The starting design is a 65-residue minibinder, two helices joined by a loop, set against caspase recruitment domain family member 18 from Simiiformes.

Target sequence: MPAPARGAMADQLLFKKRRIFIHSVGAGTINALLDCLLEDRVISQEDMNKVRDENDTVMDKARVLIDLVIGKGPEACRKFIRHLCEEDPPLASKMGLRKGKGEGFNLMSKQSLYLEFGCDFFTCLAS

Starting binder sequence: DLMAIIRLGMKLDRLFDRLHNQLIEQDRMEYADEDLERDIRITASMIRYDVPIFNTMLREWLAAQ

Computed backbone of the complex, before any changes:
């Protein structure tokens, strides 16, 4: 039984964002995701046919697709999230799946952080 | 007093270490983590609060020497 790491496992994360995906995704993104997921062998041809052929609306296709991926487990969900971020960056951002955009900090050295925040520790000592 | 300046400087150093480590962790993640992003915001806010206090205390102490 896997212990959770810091943050949610990918399937738990995707489940939290399920509703946003279903209500926001367009047909083009669904088709791109199906192609990417088939290529990665996350879904089978049978899965693709089920999503595409057994559902009349974009929302129903989205619902079947995301539930199918969640059911396949955390690795499938990681691949889904990666492809979504690549294929529909605005939607991925709306779902909160893209790293670090809201706070604006890039990885930088501790010394660079002192400078970024204007801490005089080093500057005042130089005077 | 000088000891208060040193204590706040040490607190800030720990906060900058924490923020740096949080940014390292965020860089390693494959996707966004809401808890980590919240923790980064909190750490950054604590630094933003304490830095002006530290700067003022240090400058006033230096001017009085």
């Amino acid at each position: 039984m896997p212990a959770p790491a810091r943050g949610a496992m990918a399937d738990q994360l995707l489940f939290k964002k399920r509703r946003i995906f279903i209500h926001s995704v367009g047909a083009g993104t669904i088709n791109a995701l199906l192609d990417c997921l088939l290529e990665d062998r996350v879904i089978s041809q049978e899965d693709m046919n089920k999503v595409r052929d057994e559902n009349d609306t974009v929302m129903d296709k989205a619902r079947v697709l995301i539930d199918l991926v969640i059911g396949k487990g955390p690795e499938a969900c990681r691949k889904f999230i990666r492809h979504l971020c690549e294929e529909d960056p605005p939607l991925a951002s709306k779902m909160g799946l893209r790293k670090g955009k809201g706070e604006g900090f890039n990885l930088m050295s501790k010394q660079s952080l002192y400078l970024e925040f204007g801490c005089d520790f080093f500057t005042c000592l130089a005077s | 007093d000088l000891m208060a300046i040193i204590r706040l400087g040490m607190k800030l150093d720990r906060l900058f270490d924490r923020l740096h480590n949080q940014l390292i962790e965020q860089d390693r993640m494959e996707y966004a983590d809401e808890d980590l992003e919240r923790d980064i915001r909190i750490t950054a806010s604590m630094i933003r609060y304490d830095v002006p206090i530290f700067n003022t205390m240090l400058r006033e102490w230096l001017a009085a020497q």

The binder's first helix lays F16, L19 and L23 on a largely hydrophobic surface around target F105, L113 and F117, while its D13 and D17 pair with target K110. The loop runs beside target L97 to K99, and the second helix travels back over target F117 toward C119 and F121. All structures and binding effects here are computed, not measured. Each candidate is made from the best design so far, the baseline, and compared with it.

## Candidate 1: N55I

The predicted verdict on N55I is that it is detrimental. Binder N55, late in the second helix, hydrogen bonds to the backbone of target G118 and D120. Isoleucine has no polar group to make those bonds, which may explain the loss, although its own placement is uncertain. N55 stays.

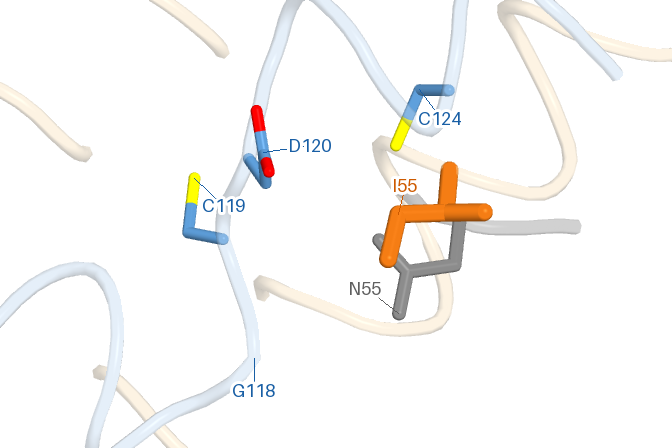
Close-up of N55I, with the old side chain in gray, the new one in orange, and target G118, C119, D120 and C124 in blue. In every panel, a dashed line is a polar contact in that particular model; a bond that most other predictions lack is treated as absent in the text.

## Candidate 2: E37D

The E37D variant is predicted to bind about as tightly as the baseline. Binder E37, early in the second helix, only grazes target R98, K99 and G100, and the shorter aspartate just brushes G100. With the charge preserved and so little contact at stake, there seems little to gain or lose. The baseline keeps E37.

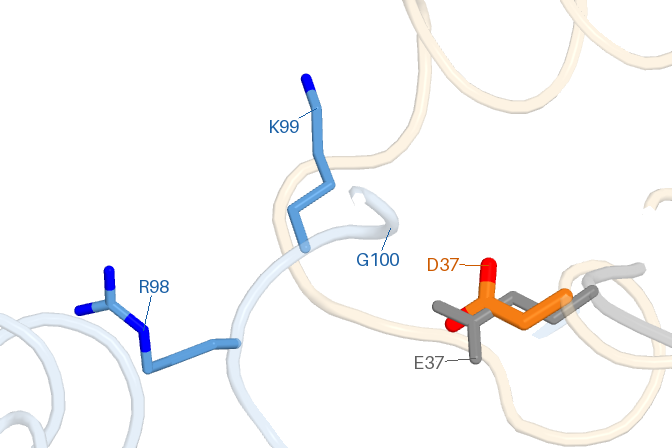
E37D beside target R98, K99 and G100.

## Candidate 3: I24N

In the model, the I24N substitution seems to hurt. Binder I24, on the first helix, makes only glancing contact with target L107, and the asparagine cannot be placed reliably, so the contacts do not explain the result. Asparagine's poor fit to helices is one possibility. I24 is retained.

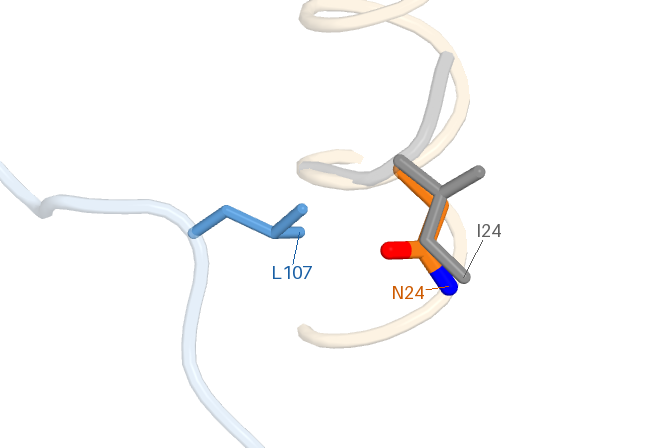
I24N next to target L107.

## Candidate 4: Q26F

With Q26F introduced, the predicted affinity rises. Near the end of the first helix, binder Q26 only skims target K99, G100 and F105. Phenylalanine settles against K99 and F105, and its backbone hydrogen bonds to K99. Binder E37, I40 and R41 also close in on F105, suggesting that enclosing this target ring outweighs losses such as the salt bridge from binder E25 to target R6. Q26F is carried forward.

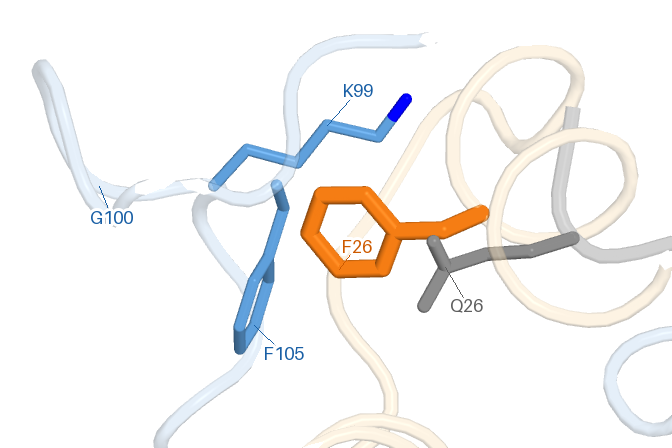
Q26F with target K99, G100 and F105.

## Candidate 5: D27N

As for D27N, the modelled binder holds the target more tightly. Both side chains rest on target L107, but a bond from the binder backbone to target K99 gives way to one from asparagine to the backbone of target F105. The amide can donate a hydrogen bond where a carboxylate cannot, a plausible source of the gain. Elsewhere, binder D39 loses its salt bridge to target R6. D27N joins the baseline.

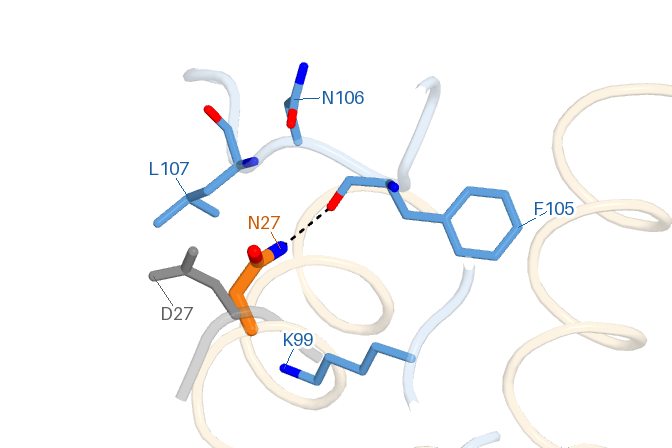
D27N among target K99, F105, N106 and L107.

## Candidate 6: Y31F

Y31F comes out as beneficial in the prediction. This binder loop residue lies against target L13, R78 and I81 in both forms, and without its hydroxyl it trades contact with target A10 for R82. Binder D33 also gains a salt bridge to target K16. A plain ring probably sits more comfortably among the aliphatic side chains and arginine stems here. F31 is kept.

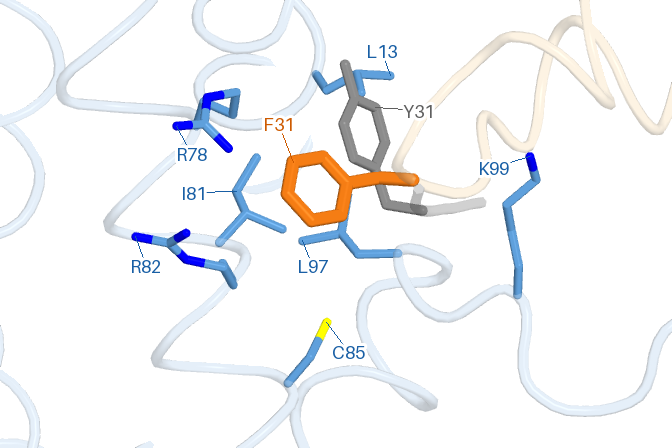
Y31F with target residues including L13, R78, I81 and R82.

## Candidate 7: D17E

The D17E variant is expected to bind less tightly than the baseline. On the first helix, binder D17 both lies against target K110 and forms a salt bridge with it. Glutamate keeps the charge pair but loses the packing, so the shorter acid appears to match the spacing better. A new contact between binder L58 and target F121 does not make up the difference, and D17 stays.

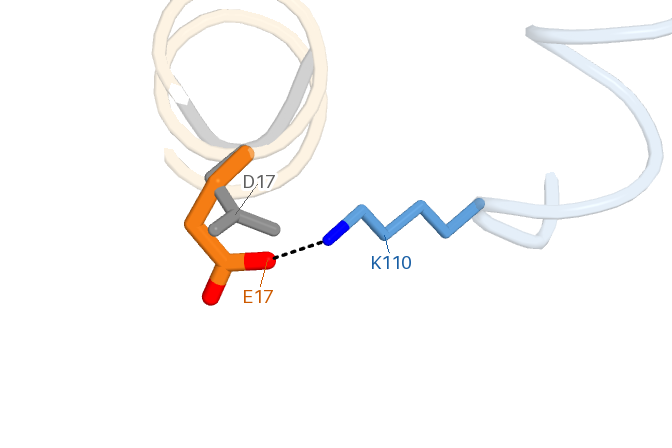
D17E opposite target K110.

## Candidate 8: L23Q

The L23Q substitution seems to hurt predicted binding badly. Binder L23 reaches from the first helix to both target F105 and L113, whereas glutamine retains only F105. Nearby, binder F26 loses its packing and backbone bond to target K99. A polar amide in this hydrophobic patch probably unsettles its neighbours as well, despite new bonds to target G96 and R98. The leucine remains.

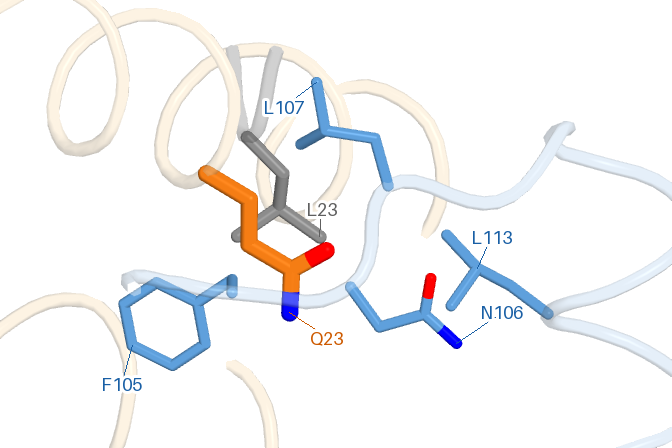
L23Q with target F105, N106, L107 and L113.

## Candidate 9: A44K

With A44K in place, the computed affinity goes up. Binder A44, midway along the second helix, touches target F117. Lysine preserves that contact and reaches on to hydrogen bond with the backbone of target G104, while binder M29 picks up target L13. The site seems to suit a long hydrocarbon stem tipped with a hydrogen bond donor. A44K enters the baseline.

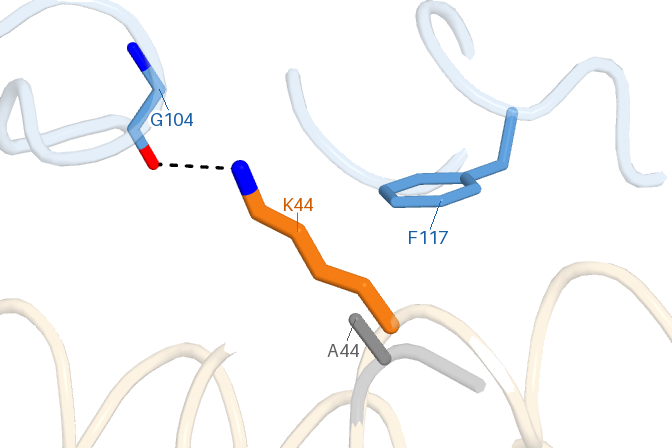
A44K with target G104 and F117.

## Candidate 10: D13E

For D13E, the prediction is binding much like the baseline's. Glutamate reproduces both interactions of this first-helix aspartate, the salt bridge to target K110 and the hydrogen bond to Y114, and adds contact with target F122. Binder F16 and D17 lose their packing against K110 as H20 gains it, so the changes may simply cancel. The substitution is not adopted.

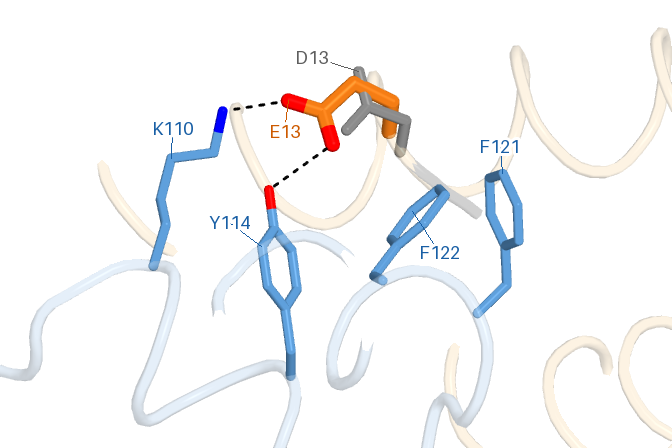
D13E near target K110, Y114, F121 and F122.

## Candidate 11: E37M

The computed verdict on E37M is strongly detrimental. Binder E37 now leans on target F105, and methionine does the same. The losses lie elsewhere: binder F26 and M29 both give up their backbone bonds to target K99, and F26 no longer rests against it. Since aspartate is tolerated on the earlier baseline, an acid may help position the binder beside this basic stretch of target, though no direct salt bridge shows it. E37 stays.

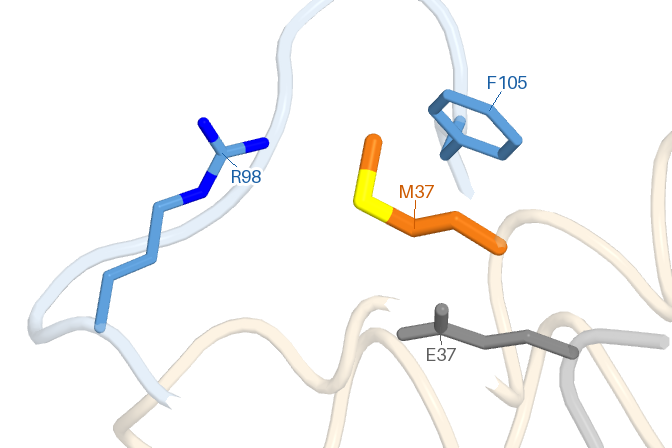
E37M beside target R98 and F105.

## Candidate 12: R28D

The R28D variant is modelled as binding less tightly than the baseline. Binder R28, at the end of the first helix, has no persistent contact with the target. Aspartate gains a bond through its backbone to target R6, but binder M29 comes off target L13, and binder L58 shifts from target C124 to F121. Any cost of reversing the charge appears to be indirect. R28 is retained.

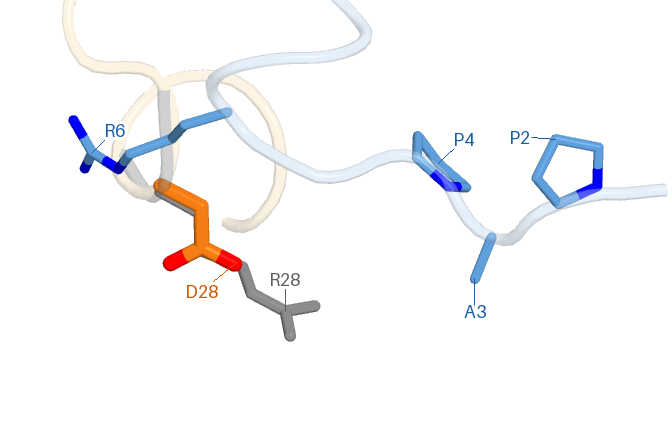
R28D with target P2, A3, P4 and R6.

## Candidate 13: V51L

V51L seems to do a great deal of harm in the model. Binder V51, on the second helix, sits against target F117 and C119, as does the leucine. On the first helix, however, F16 loses target K110 and C119, and D13 loses its bond to target Y114. The likely reading is that the larger, differently branched side chain crowds a snug site and displaces its neighbours. Valine stays.

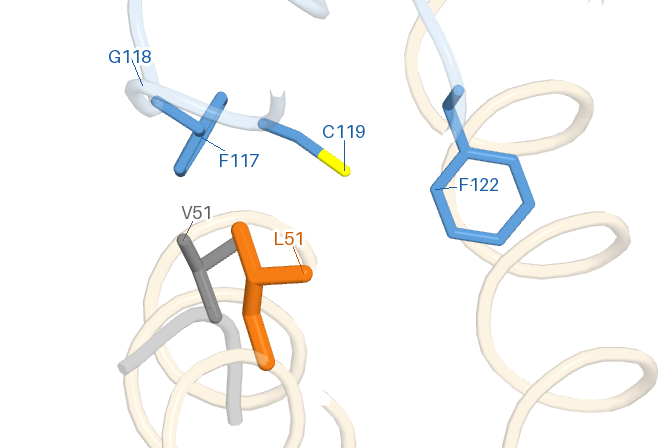
V51L among target F117, G118, C119 and F122.

## Candidate 14: R28H

With R28H introduced, the predicted affinity falls. Neither arginine nor histidine at this binder position engages the target consistently, so the contacts offer no explanation. Both histidine and aspartate give up arginine's full positive charge and its strong preference for helices, and either property could matter. The baseline is unchanged.

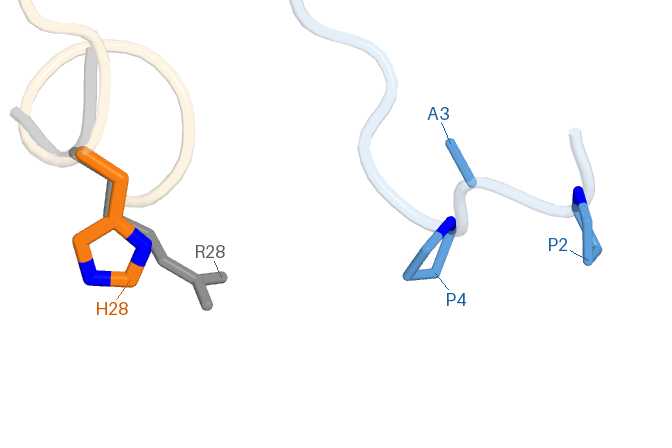
R28H near target P2, A3 and P4.

## Candidate 15: D13Y

As for D13Y, predicted binding is about level with the baseline. Tyrosine gives up binder D13's salt bridge to target K110 and hydrogen bond to Y114, and merely brushes both residues. Binder H20 again gains packing against K110 as F16 loses it. Taken with D13E, this suggests that those polar bonds add little net benefit, perhaps because water serves their partners nearly as well. D13 remains.

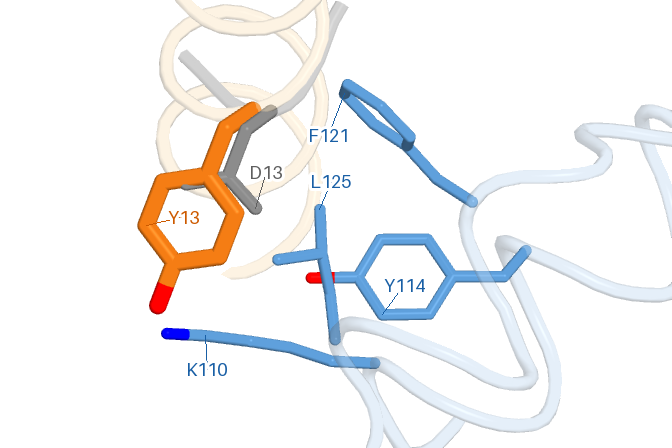
D13Y with target K110, Y114, F121 and L125.

## Candidate 16: F26R

F26R is predicted to be severely detrimental. Arginine forms a salt bridge with target E103 but abandons binder F26's contacts with target K99 and F105. Binder L23 and E37 lose F105 too. As with the original glutamine, a flexible polar side chain apparently cannot organize the packing around that ring, and a new charge pair is poor compensation. F26 is kept.

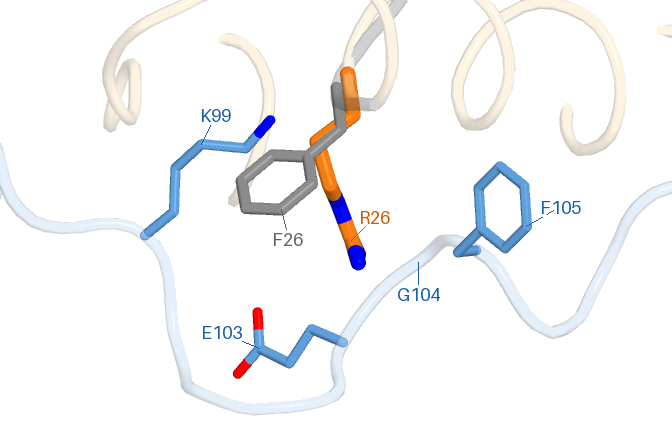
F26R among target K99, E103, G104 and F105.

## The final design and what the target wants

The best design carries Q26F/D27N/Y31F/A44K. It is predicted to bind far better than the starting design, and its interface is modelled with confidence.

Final binder sequence: DLMAIIRLGMKLDRLFDRLHNQLIEFNRMEFADEDLERDIRITKSMIRYDVPIFNTMLREWLAAQ

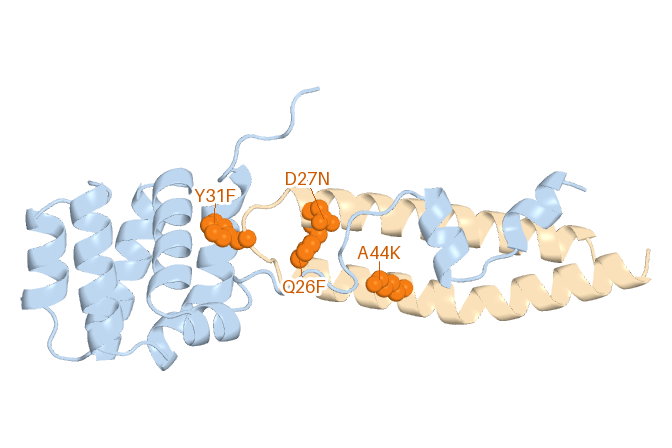
The whole final complex, with the target in pale blue, the binder in pale orange, and the Q26F/D27N/Y31F/A44K side chains as orange spheres.

The predictions favor a closely fitted hydrophobic face over target F105, L113, F117 and C119. On the binder, that means phenylalanine at 26, leucine at 23 and the compact valine at 51, with isoleucine at 24 beside target L107. Binder F16, L19, I40, I47 and F54 extend this face, though no substitution tests them. In the binder loop, phenylalanine is preferred to tyrosine at 31, against target L13 and I81.

Around that core, the predictions favor side chains that can hydrogen bond to the target's backbone: binder N27 to F105, K44 to G104, and N55 to G118 and D120. They also favor the short acid at binder position 17 against target K110, an acid at 37 and, for unclear reasons, arginine at 28. Position 13 tolerates both replacements tried.

The changes to avoid, by these predictions, are polar side chains at binder positions 23 and 26, extra bulk at 51 and methionine in place of the acid at 37. Each of the largest predicted losses comes with disturbed contacts at other binder residues, so a substitution is best judged by what happens to its neighbours as well as by the contacts it makes itself.